Researcher: Let's start with E41 on the target, a tail fiber protein. It sits beside E40 on a helix, so two acids lie side by side, with greasy residues such as A44, V45 and I67 nearby. What meets that pair? Here are the chains, the binder being a nanobody numbered straight along its sequence.

Target, tail fiber protein: MKQALLTSYVKATGKRGSRIKVTGGINSAMYPFDSAISVEENHAVAAGHYVYEMNKMRGGDGRVWTITDGGSTPDTNGYAFIITLGTV
Starting binder: QVQLVESGGGLVQAEGSLRLSCLVSGDAQYPILIGWYRQAPGKQREFVARIIIGFGTEYADSVRGRFTISKDNSKKTLYLQMGSLQPEDTAVYYCRLFDGRWYWGQGTQVTVSS

Folding the sequences together gives this model.
């Protein structure tokens, strides 16, 4: 089974630093942006944290979500990551 | 749990070449990001090269054109081919992996003599 996650940059406000928003299915989450690393790494790390949390919510069947591919979105506002459910 | 074991370090003459290996063992079957960092004496650890799933490779400017990162998924091994080595490349080289959590190897020493 495969799904897509979308990531996008969220600029800083007066109260919080910039973030990466990860959207999957009906849920989204925000992760800190680290200016010391590349844009691609920021998006990939945020997507990885999101998938880690998805897997924590899974019960008992021995399958986990893994990121198996990725790339920029057509409008260049963010990135897409392909997640695959399978045994490891 | 994931373990990263570097090898291939040693002493080499300036302008020489060296290939580092990083064997990935344990549960990290599908790394999102894997790469190399280095720490010279008295300096902070710095990025050298990485592979990001779906995006390809990135290099620090100081090594671009001289170093090549690659991986062999069947052997679960990351490589760093280092060419045109200079004394300023002398450092402990570390493998690093992210699969939702970060892991470091223990490092391998590279010494480039003039």
């Amino acid at each position: 089974m495969k799904q897509a996650l979308l990531t996008s940059y969220v600029k800083a406000t007066g109260k919080r630093g910039s973030r990466i928003k990860v959207t999957g299915g009906i849920n989204s989450a925000m992760y800190p942006f680290d200016s010391a690393i590349s844009v691609e790494e920021n998006h990939a790390v945020a997507a990885g944290h999101y998938v880690y949390e998805m897997n924590k919510m899974r019960g008992g069947d021995g399958r986990v979500w893994t990121i198996t591919d990725g790339g920029s979105t057509p409008d260049t506002n963010g990135y897409a990551f392909i997640i695959t459910l399978g045994t490891v | 749990q994931v373990q990263l074991v570097e090898s291939g370090g040693g002493l080499v003459q300036a302008e020489g070449s060296l290939r580092l290996s990083c064997l990935v063992s344990g549960d990290a079957q599908y790394p999102i990001l894997i790469g190399w960092y280095r720490q010279a004496p008295g300096k902070q650890r710095e990025f050298v090269a990485r592979i990001i799933i779906g995006f390809g490779t990135e290099y620090a400017d100081s090594v671009r054109g001289r170093f090549t990162i690659s991986k062999d998924n069947s052997k679960k091994t990351l490589y760093l081919q280092m060419g045109s080595l200079q004394p300023e490349d002398t450092a402990v080289y570390y493998c690093r992996l992210f699969d939702g959590r970060w892991y470091w190897g223990q490092g391998t020493q590279v010494t480039v003599s003039s």

Modeller: In the starting model, binder R50 in CDR2 forms a salt bridge with target E41, and binder L33 and I52 pack nearby. Binder F55 reaches E40, G71, Y79 and F81, while F98 in CDR3 covers V45, G48 and H49. All of this is computed: the structures are models, and every verdict on binding comes from a predicted score for the interface, not from an experiment.

Researcher: Binder E58 in CDR2 hydrogen-bonds to target S38 but sits close to E40 and E41, and binder R101 in CDR3 packs on Y52. Does E58K/R101A leave the binding affinity intact?

Modeller: Yes, predicted affinity is about the same with E58K/R101A, so the starting design stays the running best. Neither K58 nor A101 keeps a steady contact with the target. Perhaps removing a like charge from beside the two glutamates offsets the lost hydrogen bond.

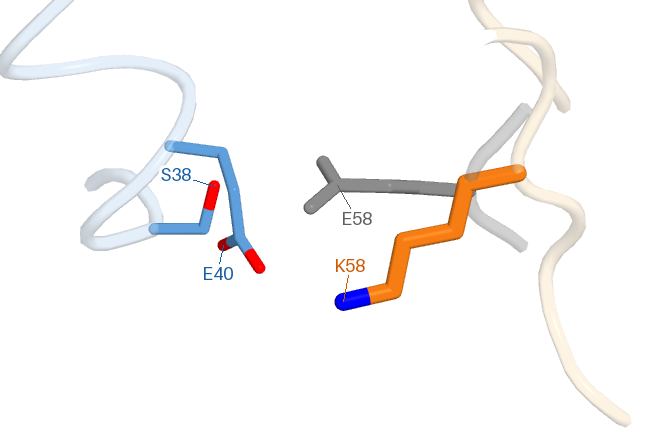
E58K near target residues S38 and E40, with the old side chain in gray, the new one in orange and the target's residues in blue. Throughout, dashed lines are the polar contacts of just the one model drawn; the text goes by what most predictions agree on, which may be fewer bonds.

Researcher: Next is the CDR2 tip, where binder I53 packs on target I67 and T68 and G54 lies near D69 and G70. Comment on whether I53Y/G54N/F98I favours or disfavours binding.

Modeller: It disfavours binding, and by a large margin in the prediction. The design is dropped. The model can't place I53Y/G54N/F98I reliably, so there are no new contacts to interpret. One inference is that bulkier side chains at 53 and 54 crowd the tip, but F98I changes at the same time and the three can't be separated.

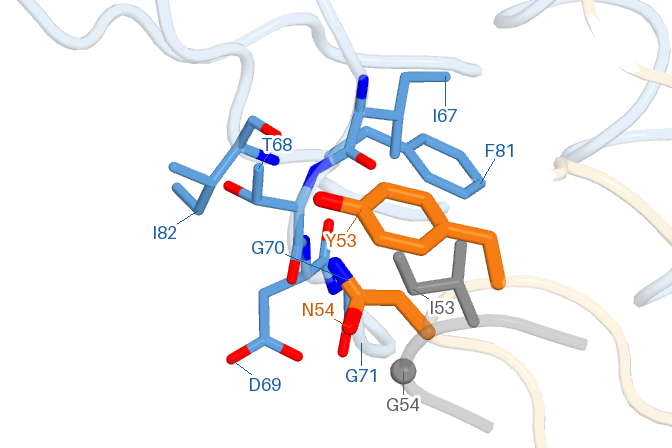
I53Y and G54N laid onto the earlier design's pose, near target residues I67, T68, D69, G70, G71, F81 and I82.

Researcher: Now one mutation in each CDR: Y30N/F55M/G100Y. Does it do anything to binding at all?

Modeller: Yes, Y30N/F55M/G100Y strengthens it in the prediction, and this design becomes the running best. In CDR1, N30 still packs on target T66, and its side chain now also hydrogen-bonds to the backbone of I67. M55 keeps E40, Y79 and F81 but gives up G71. Y100 packs on H49 and Y52, which G100 hardly reached. A plausible reason is the extra surface an aromatic ring offers where glycine had no side chain, though the gain belongs to all three mutations together.

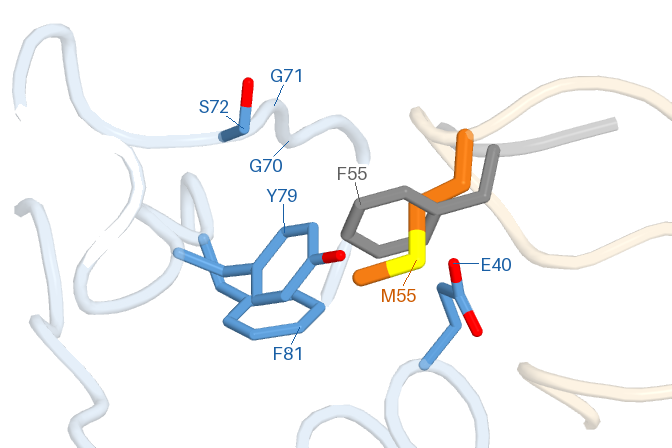
F55M near target residues E40, G70, G71, S72, Y79 and F81.

Researcher: In that design binder R50 makes a salt bridge with target E40, and F98 packs on V45 and H49. Would R50K/M55N/F98A help or hurt the interaction?

Modeller: Hurt, and badly, according to the prediction, so R50K/M55N/F98A is not kept. K50 still pairs with an acid, now E41, and hydrogen-bonds to S38. N55 hydrogen-bonds to E40 but loses Y79 and F81, and A98 only grazes V45. The likely cost is lost hydrophobic cover at 55 and 98, with the share of each unknown.

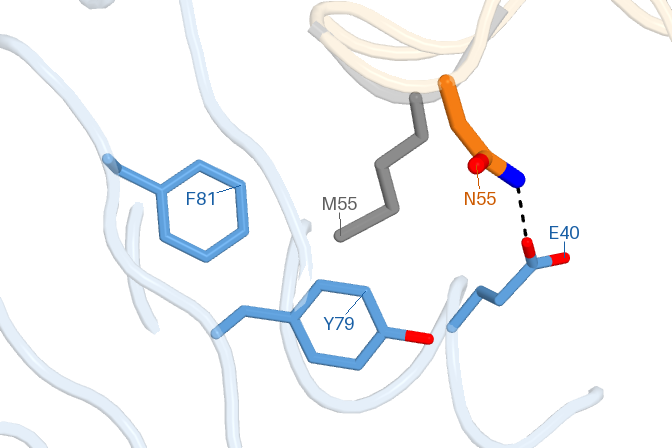
M55N near target residues E40, Y79 and F81.

Researcher: Binder I53 now touches target D69 as well as I67 and T68. Does I53W/R96T/F98M weaken binding?

Modeller: Yes, it does, with a large predicted loss, and the running best is unchanged. I53W/R96T/F98M gives no dependable placement, so its contacts can't be read. Tryptophan may simply be too large for the spot isoleucine fills, but F98 is replaced here too, and R96 had only a marginal contact with I37.

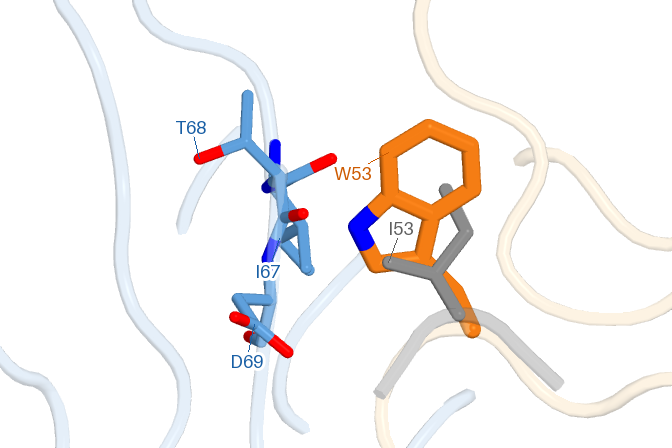
I53W laid onto the earlier design's pose, near target residues I67, T68 and D69.

Researcher: What about charge at the same tip? Does I53K/G54D confer improved recognition of the target?

Modeller: No, predicted recognition worsens greatly with I53K/G54D, and the design is set aside. Again the modelled pose is too uncertain to interpret. Binder I53 had been resting on I67, a greasy residue that offers nothing to a lysine's charge, while D54 would bring a negative charge towards target D69. Either could contribute.

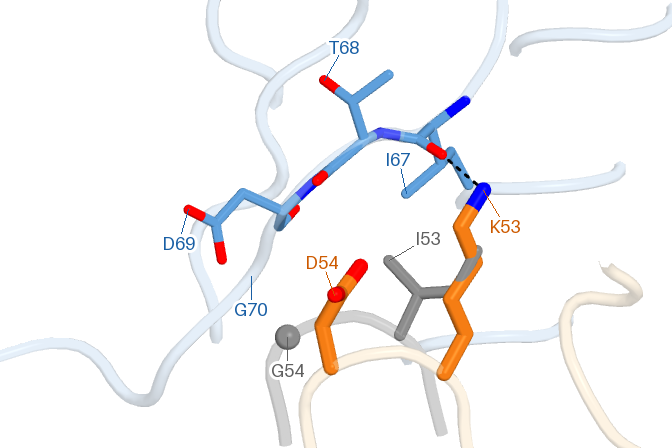
I53K and G54D near target residues I67, T68, D69 and G70.

Researcher: In CDR3, F98L/Y100M swaps two aromatics for flexible aliphatic side chains. Does it leave the binding affinity intact?

Modeller: No, predicted affinity drops sharply with F98L/Y100M, and the running best stands. L98 keeps target V45 and M100 keeps Y52, but both lose H49. Binder N30 also stops packing on T66 and I67, and R50 loses its salt bridge with E40. The simplest inference is that the flat rings cover H49 better than these aliphatic chains do.

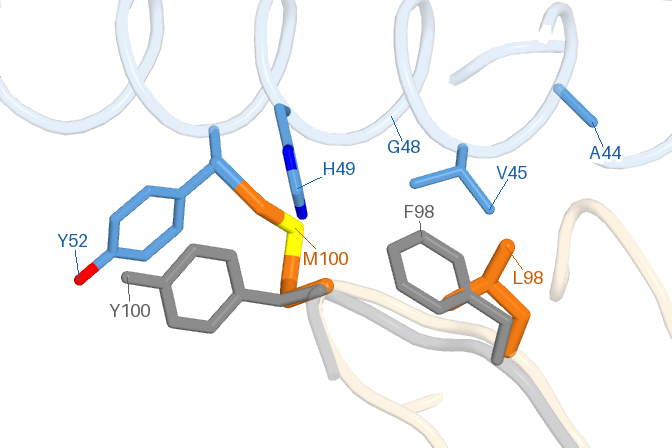
Y100M and F98L near target residues A44, V45, G48, H49 and Y52.

Researcher: Binder I32 packs on target A44 and I67, and W102 on I37 and V45. Comment on whether I32V/W102I favours or disfavours binding.

Modeller: It disfavours binding strongly in the prediction, so I32V/W102I goes no further. V32 keeps A44 but loses I67, and I102 has no steady contact. Elsewhere R50 loses its salt bridge with E40, and Y100 its packing on H49. Smaller side chains probably leave greasy surface uncovered, but the pair can't be split.

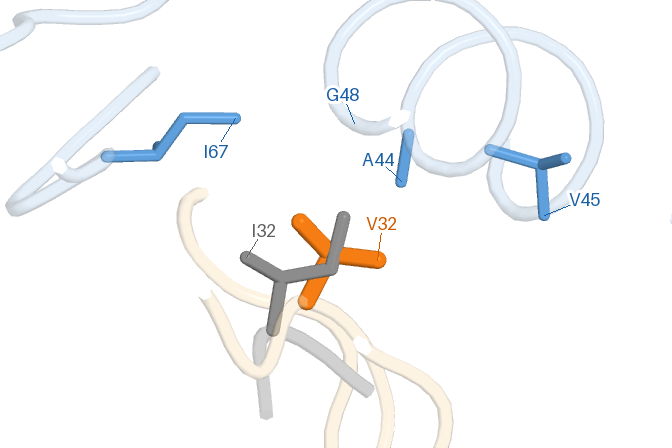
I32V near target residues A44, V45, G48 and I67.

Researcher: Does I53T/Y100N, which makes both positions smaller and more polar, do anything to binding at all?

Modeller: Not really: I53T/Y100N is predicted to be about neutral, and the running best is retained. T53 still packs on target I67 and T68, losing only D69. N100 keeps Y52 and loses H49. Threonine is close to isoleucine in branching, which may be why it is tolerated at 53.

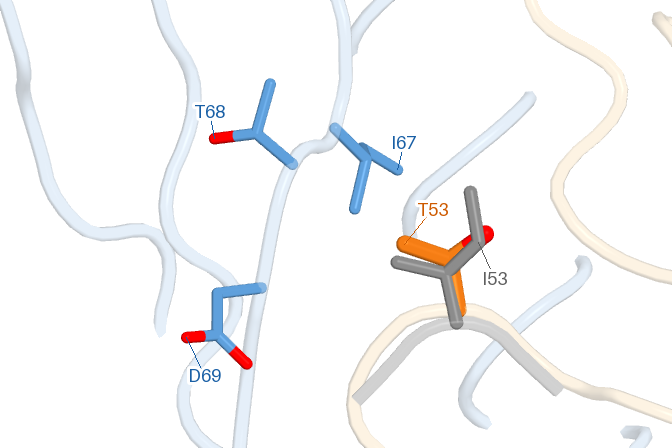
I53T near target residues I67, T68 and D69.

Researcher: Would I53P/G54S help or hurt the interaction with the target?

Modeller: Hurt, with a large predicted loss, so I53P/G54S is discarded. P53 hardly meets target I67 and no longer packs on T68, whereas S54 gains G70 and F81. Those gains evidently don't compensate. Proline's rigid ring may hold the loop away from the strand, though S54 could matter too.

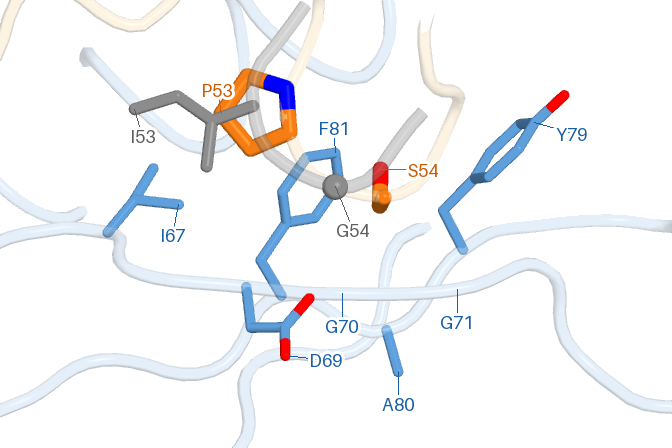
G54S and I53P near target residues I67, D69, G70, G71, Y79, A80 and F81.

Researcher: Binder Q29 in CDR1 makes only slight contact with target V64, T66 and V88, and M55 still covers E40, Y79 and F81. Does Q29I/M55V weaken binding?

Modeller: No, it strengthens it in the prediction, and Q29I/M55V becomes the running best. I29 now packs on V88, a greasy match that polar glutamine lacked, which may be part of the gain. V55 keeps E40 and Y79 but not F81. Nearby, the backbone of binder G54 hydrogen-bonds to the backbone of target G71. R50 loses its salt bridge with E40. Which mutation matters more is unresolved.

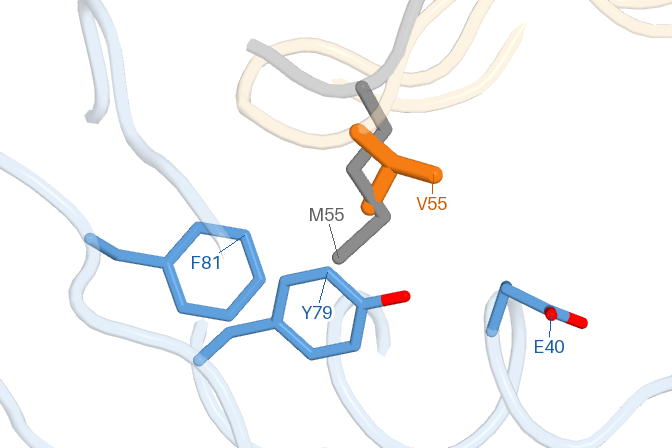
M55V near target residues E40, Y79 and F81.

Researcher: Does G54Q/V55F confer improved recognition of the target?

Modeller: No, predicted recognition worsens greatly with G54Q/V55F, and the running best remains. Yet Q54 packs on target G70, G71, Y79 and F81, and its side chain hydrogen-bonds to the backbone of G71. F55 keeps E40 and Y79. Apart from W102 losing I37, the contacts don't explain the fall.

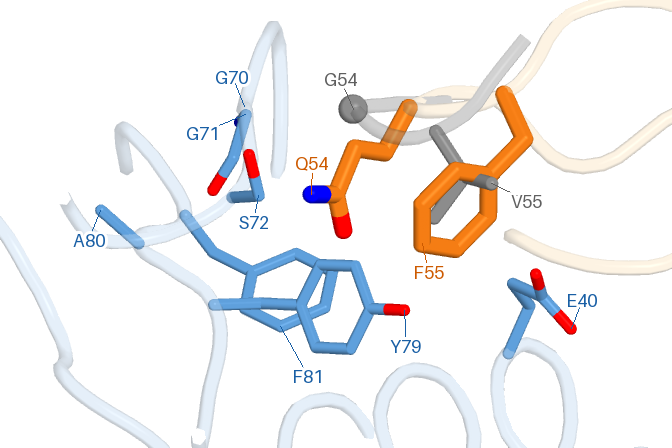
G54Q and V55F near target residues E40, G70, G71, S72, Y79, A80 and F81.

Researcher: Binder N30 packs on T66 and I67 and hydrogen-bonds to the I67 backbone. Does N30A/G54L leave the binding affinity intact?

Modeller: No, it drops a long way in the prediction, and N30A/G54L is rejected. The modelled pose isn't trustworthy enough to list contacts. Alanine can't make the side-chain hydrogen bond that N30 made, so that loss is a reasonable suspect, alongside the added bulk at 54.

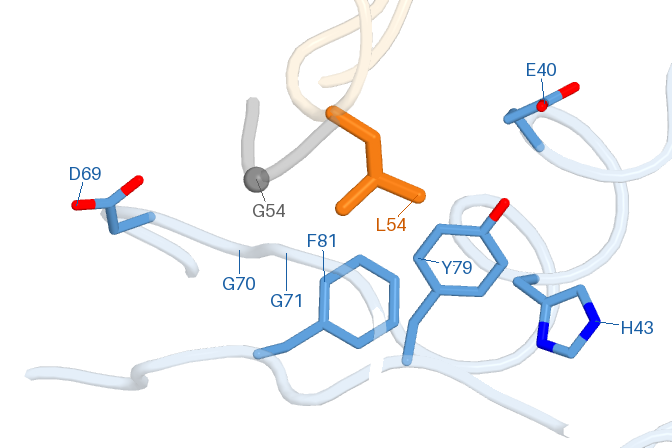
G54L near target residues E40, H43, D69, G70, G71, Y79 and F81.

Researcher: Comment on whether R50K/G54N favours or disfavours binding.

Modeller: It disfavours binding in the prediction, a plain loss rather than a collapse, and the design isn't adopted. K50 keeps both the packing and the salt bridge with target E41. N54 packs on G70, Y79 and F81, and its side chain hydrogen-bonds to the E40 backbone. But I52 loses E40 and E41, and N30 loses T66. Perhaps the side chain added at 54 displaces its neighbours.

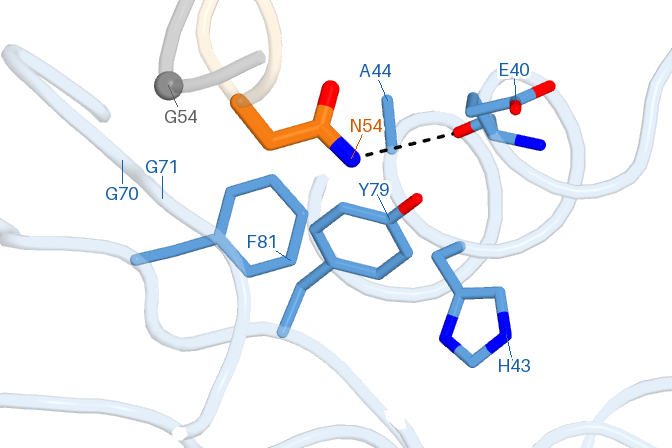
G54N near target residues E40, H43, A44, G70, G71, Y79 and F81.

Researcher: Does L33I/I53V, a pair of small hydrophobic swaps, do anything to binding at all?

Modeller: Yes, it strengthens it in the prediction, and L33I/I53V is the new running best. I33 packs on target A44 as well as E41, while V53 keeps I67 and T68. The added contact with A44 may help, but the mutations came together.

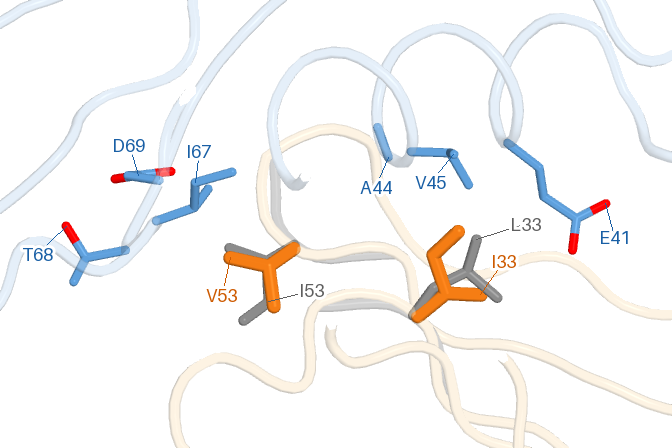
I53V and L33I near target residues E41, A44, V45, I67, T68 and D69.

Researcher: Would I32L/Y100F help or hurt the interaction with the target?

Modeller: Hurt, by a plain predicted margin, so I32L/Y100F isn't carried forward. L32 still packs on target A44 and I67, and F100 on H49 and Y52. The visible change is at binder N30, which loses T66 and its hydrogen bond to the I67 backbone. That may explain the loss, without showing which mutation causes it.

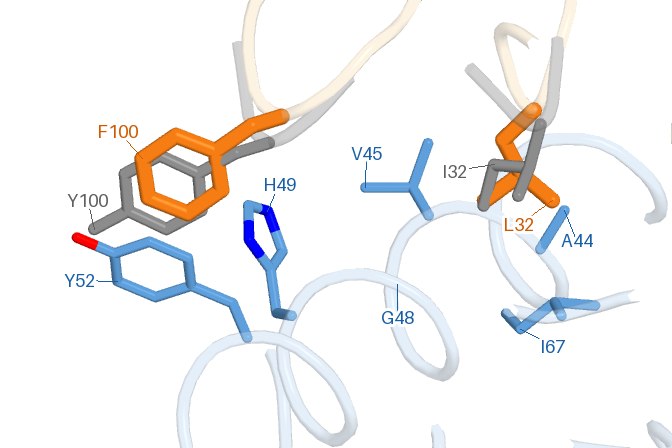
I32L and Y100F near target residues A44, V45, G48, H49, Y52 and I67.

Researcher: Does N30S/I33L weaken binding?

Modeller: Yes, it does, and the predicted loss is large, so the running best holds. S30 keeps the packing on target T66 and the hydrogen bond to the I67 backbone. L33 keeps E41 but loses A44, and I32 gains F81. One lost contact seems too little to account for so large a fall.

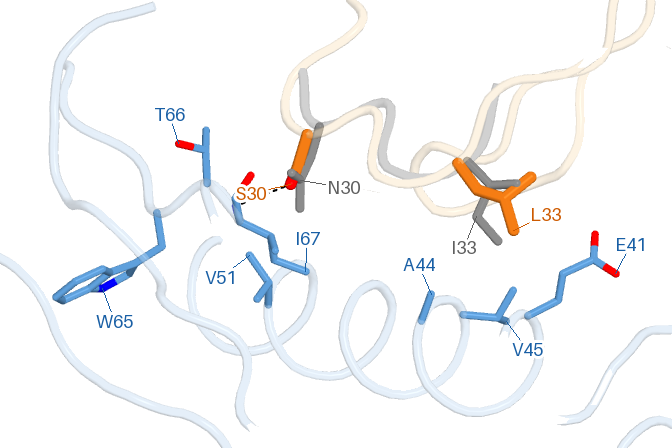
N30S and I33L near target residues E41, A44, V45, V51, W65, T66 and I67.

Researcher: Which design comes out on top overall?

Modeller: The one carrying Q29I/Y30N/L33I/I53V/F55M→V/G100Y, where position 55 passed through methionine to valine. It is predicted to bind far better than the start, though whether it really binds is unknown.

Best design: QVQLVESGGGLVQAEGSLRLSCLVSGDAINPIIIGWYRQAPGKQREFVARIIVGVGTEYADSVRGRFTISKDNSKKTLYLQMGSLQPEDTAVYYCRLFDYRWYWGQGTQVTVSS

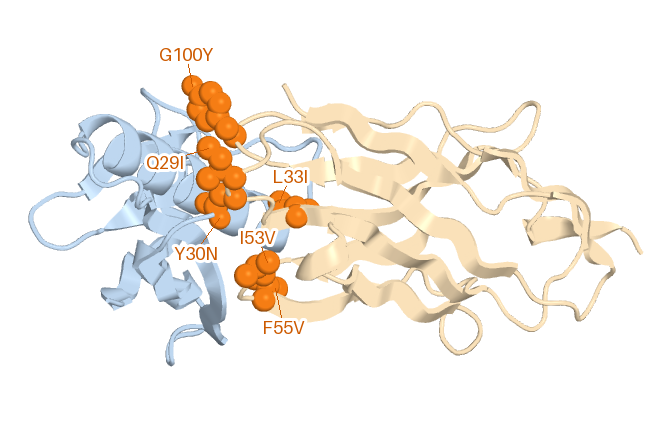
The whole final complex, with the target in pale blue, the binder in pale orange and the side chains that differ from the start as orange spheres.

Researcher: So what does this target want from a binder?

Modeller: The predictions favor a greasy surface with a few well-placed polar groups. Facing target E40 and E41, they favor arginine at 50. Lysine can keep a salt bridge, but appears only in losing combinations. Acid at 58 isn't essential, since E58K/R101A is neutral.

Against I67 and T68, position 53 suits a compact, branched side chain: valine and isoleucine serve, and threonine is tolerated. Tyrosine, tryptophan, lysine and proline all sit in designs that fall far. Glycine at 54 is the cautious choice, because every replacement comes with a loss, though always alongside another mutation. At 55, valine or methionine appears in the improved designs, while asparagine and a return to phenylalanine accompany large losses.

In CDR1, asparagine at 30 can reach the I67 backbone, and isoleucine at 32 and 33 covers the A44 region. Isoleucine at 29 meets V88 in an improved design. In CDR3, keep phenylalanine at 98 over V45 and H49, and tryptophan at 102 near I37 and V45. Tyrosine at 100 suits H49 and Y52, though asparagine there is tolerated alongside I53T. What to avoid is bulk or charge at the CDR2 tip and shrinking the CDR3 aromatics at 98 and 102. Because the mutations were tried in groups, these are leanings, not proven single effects.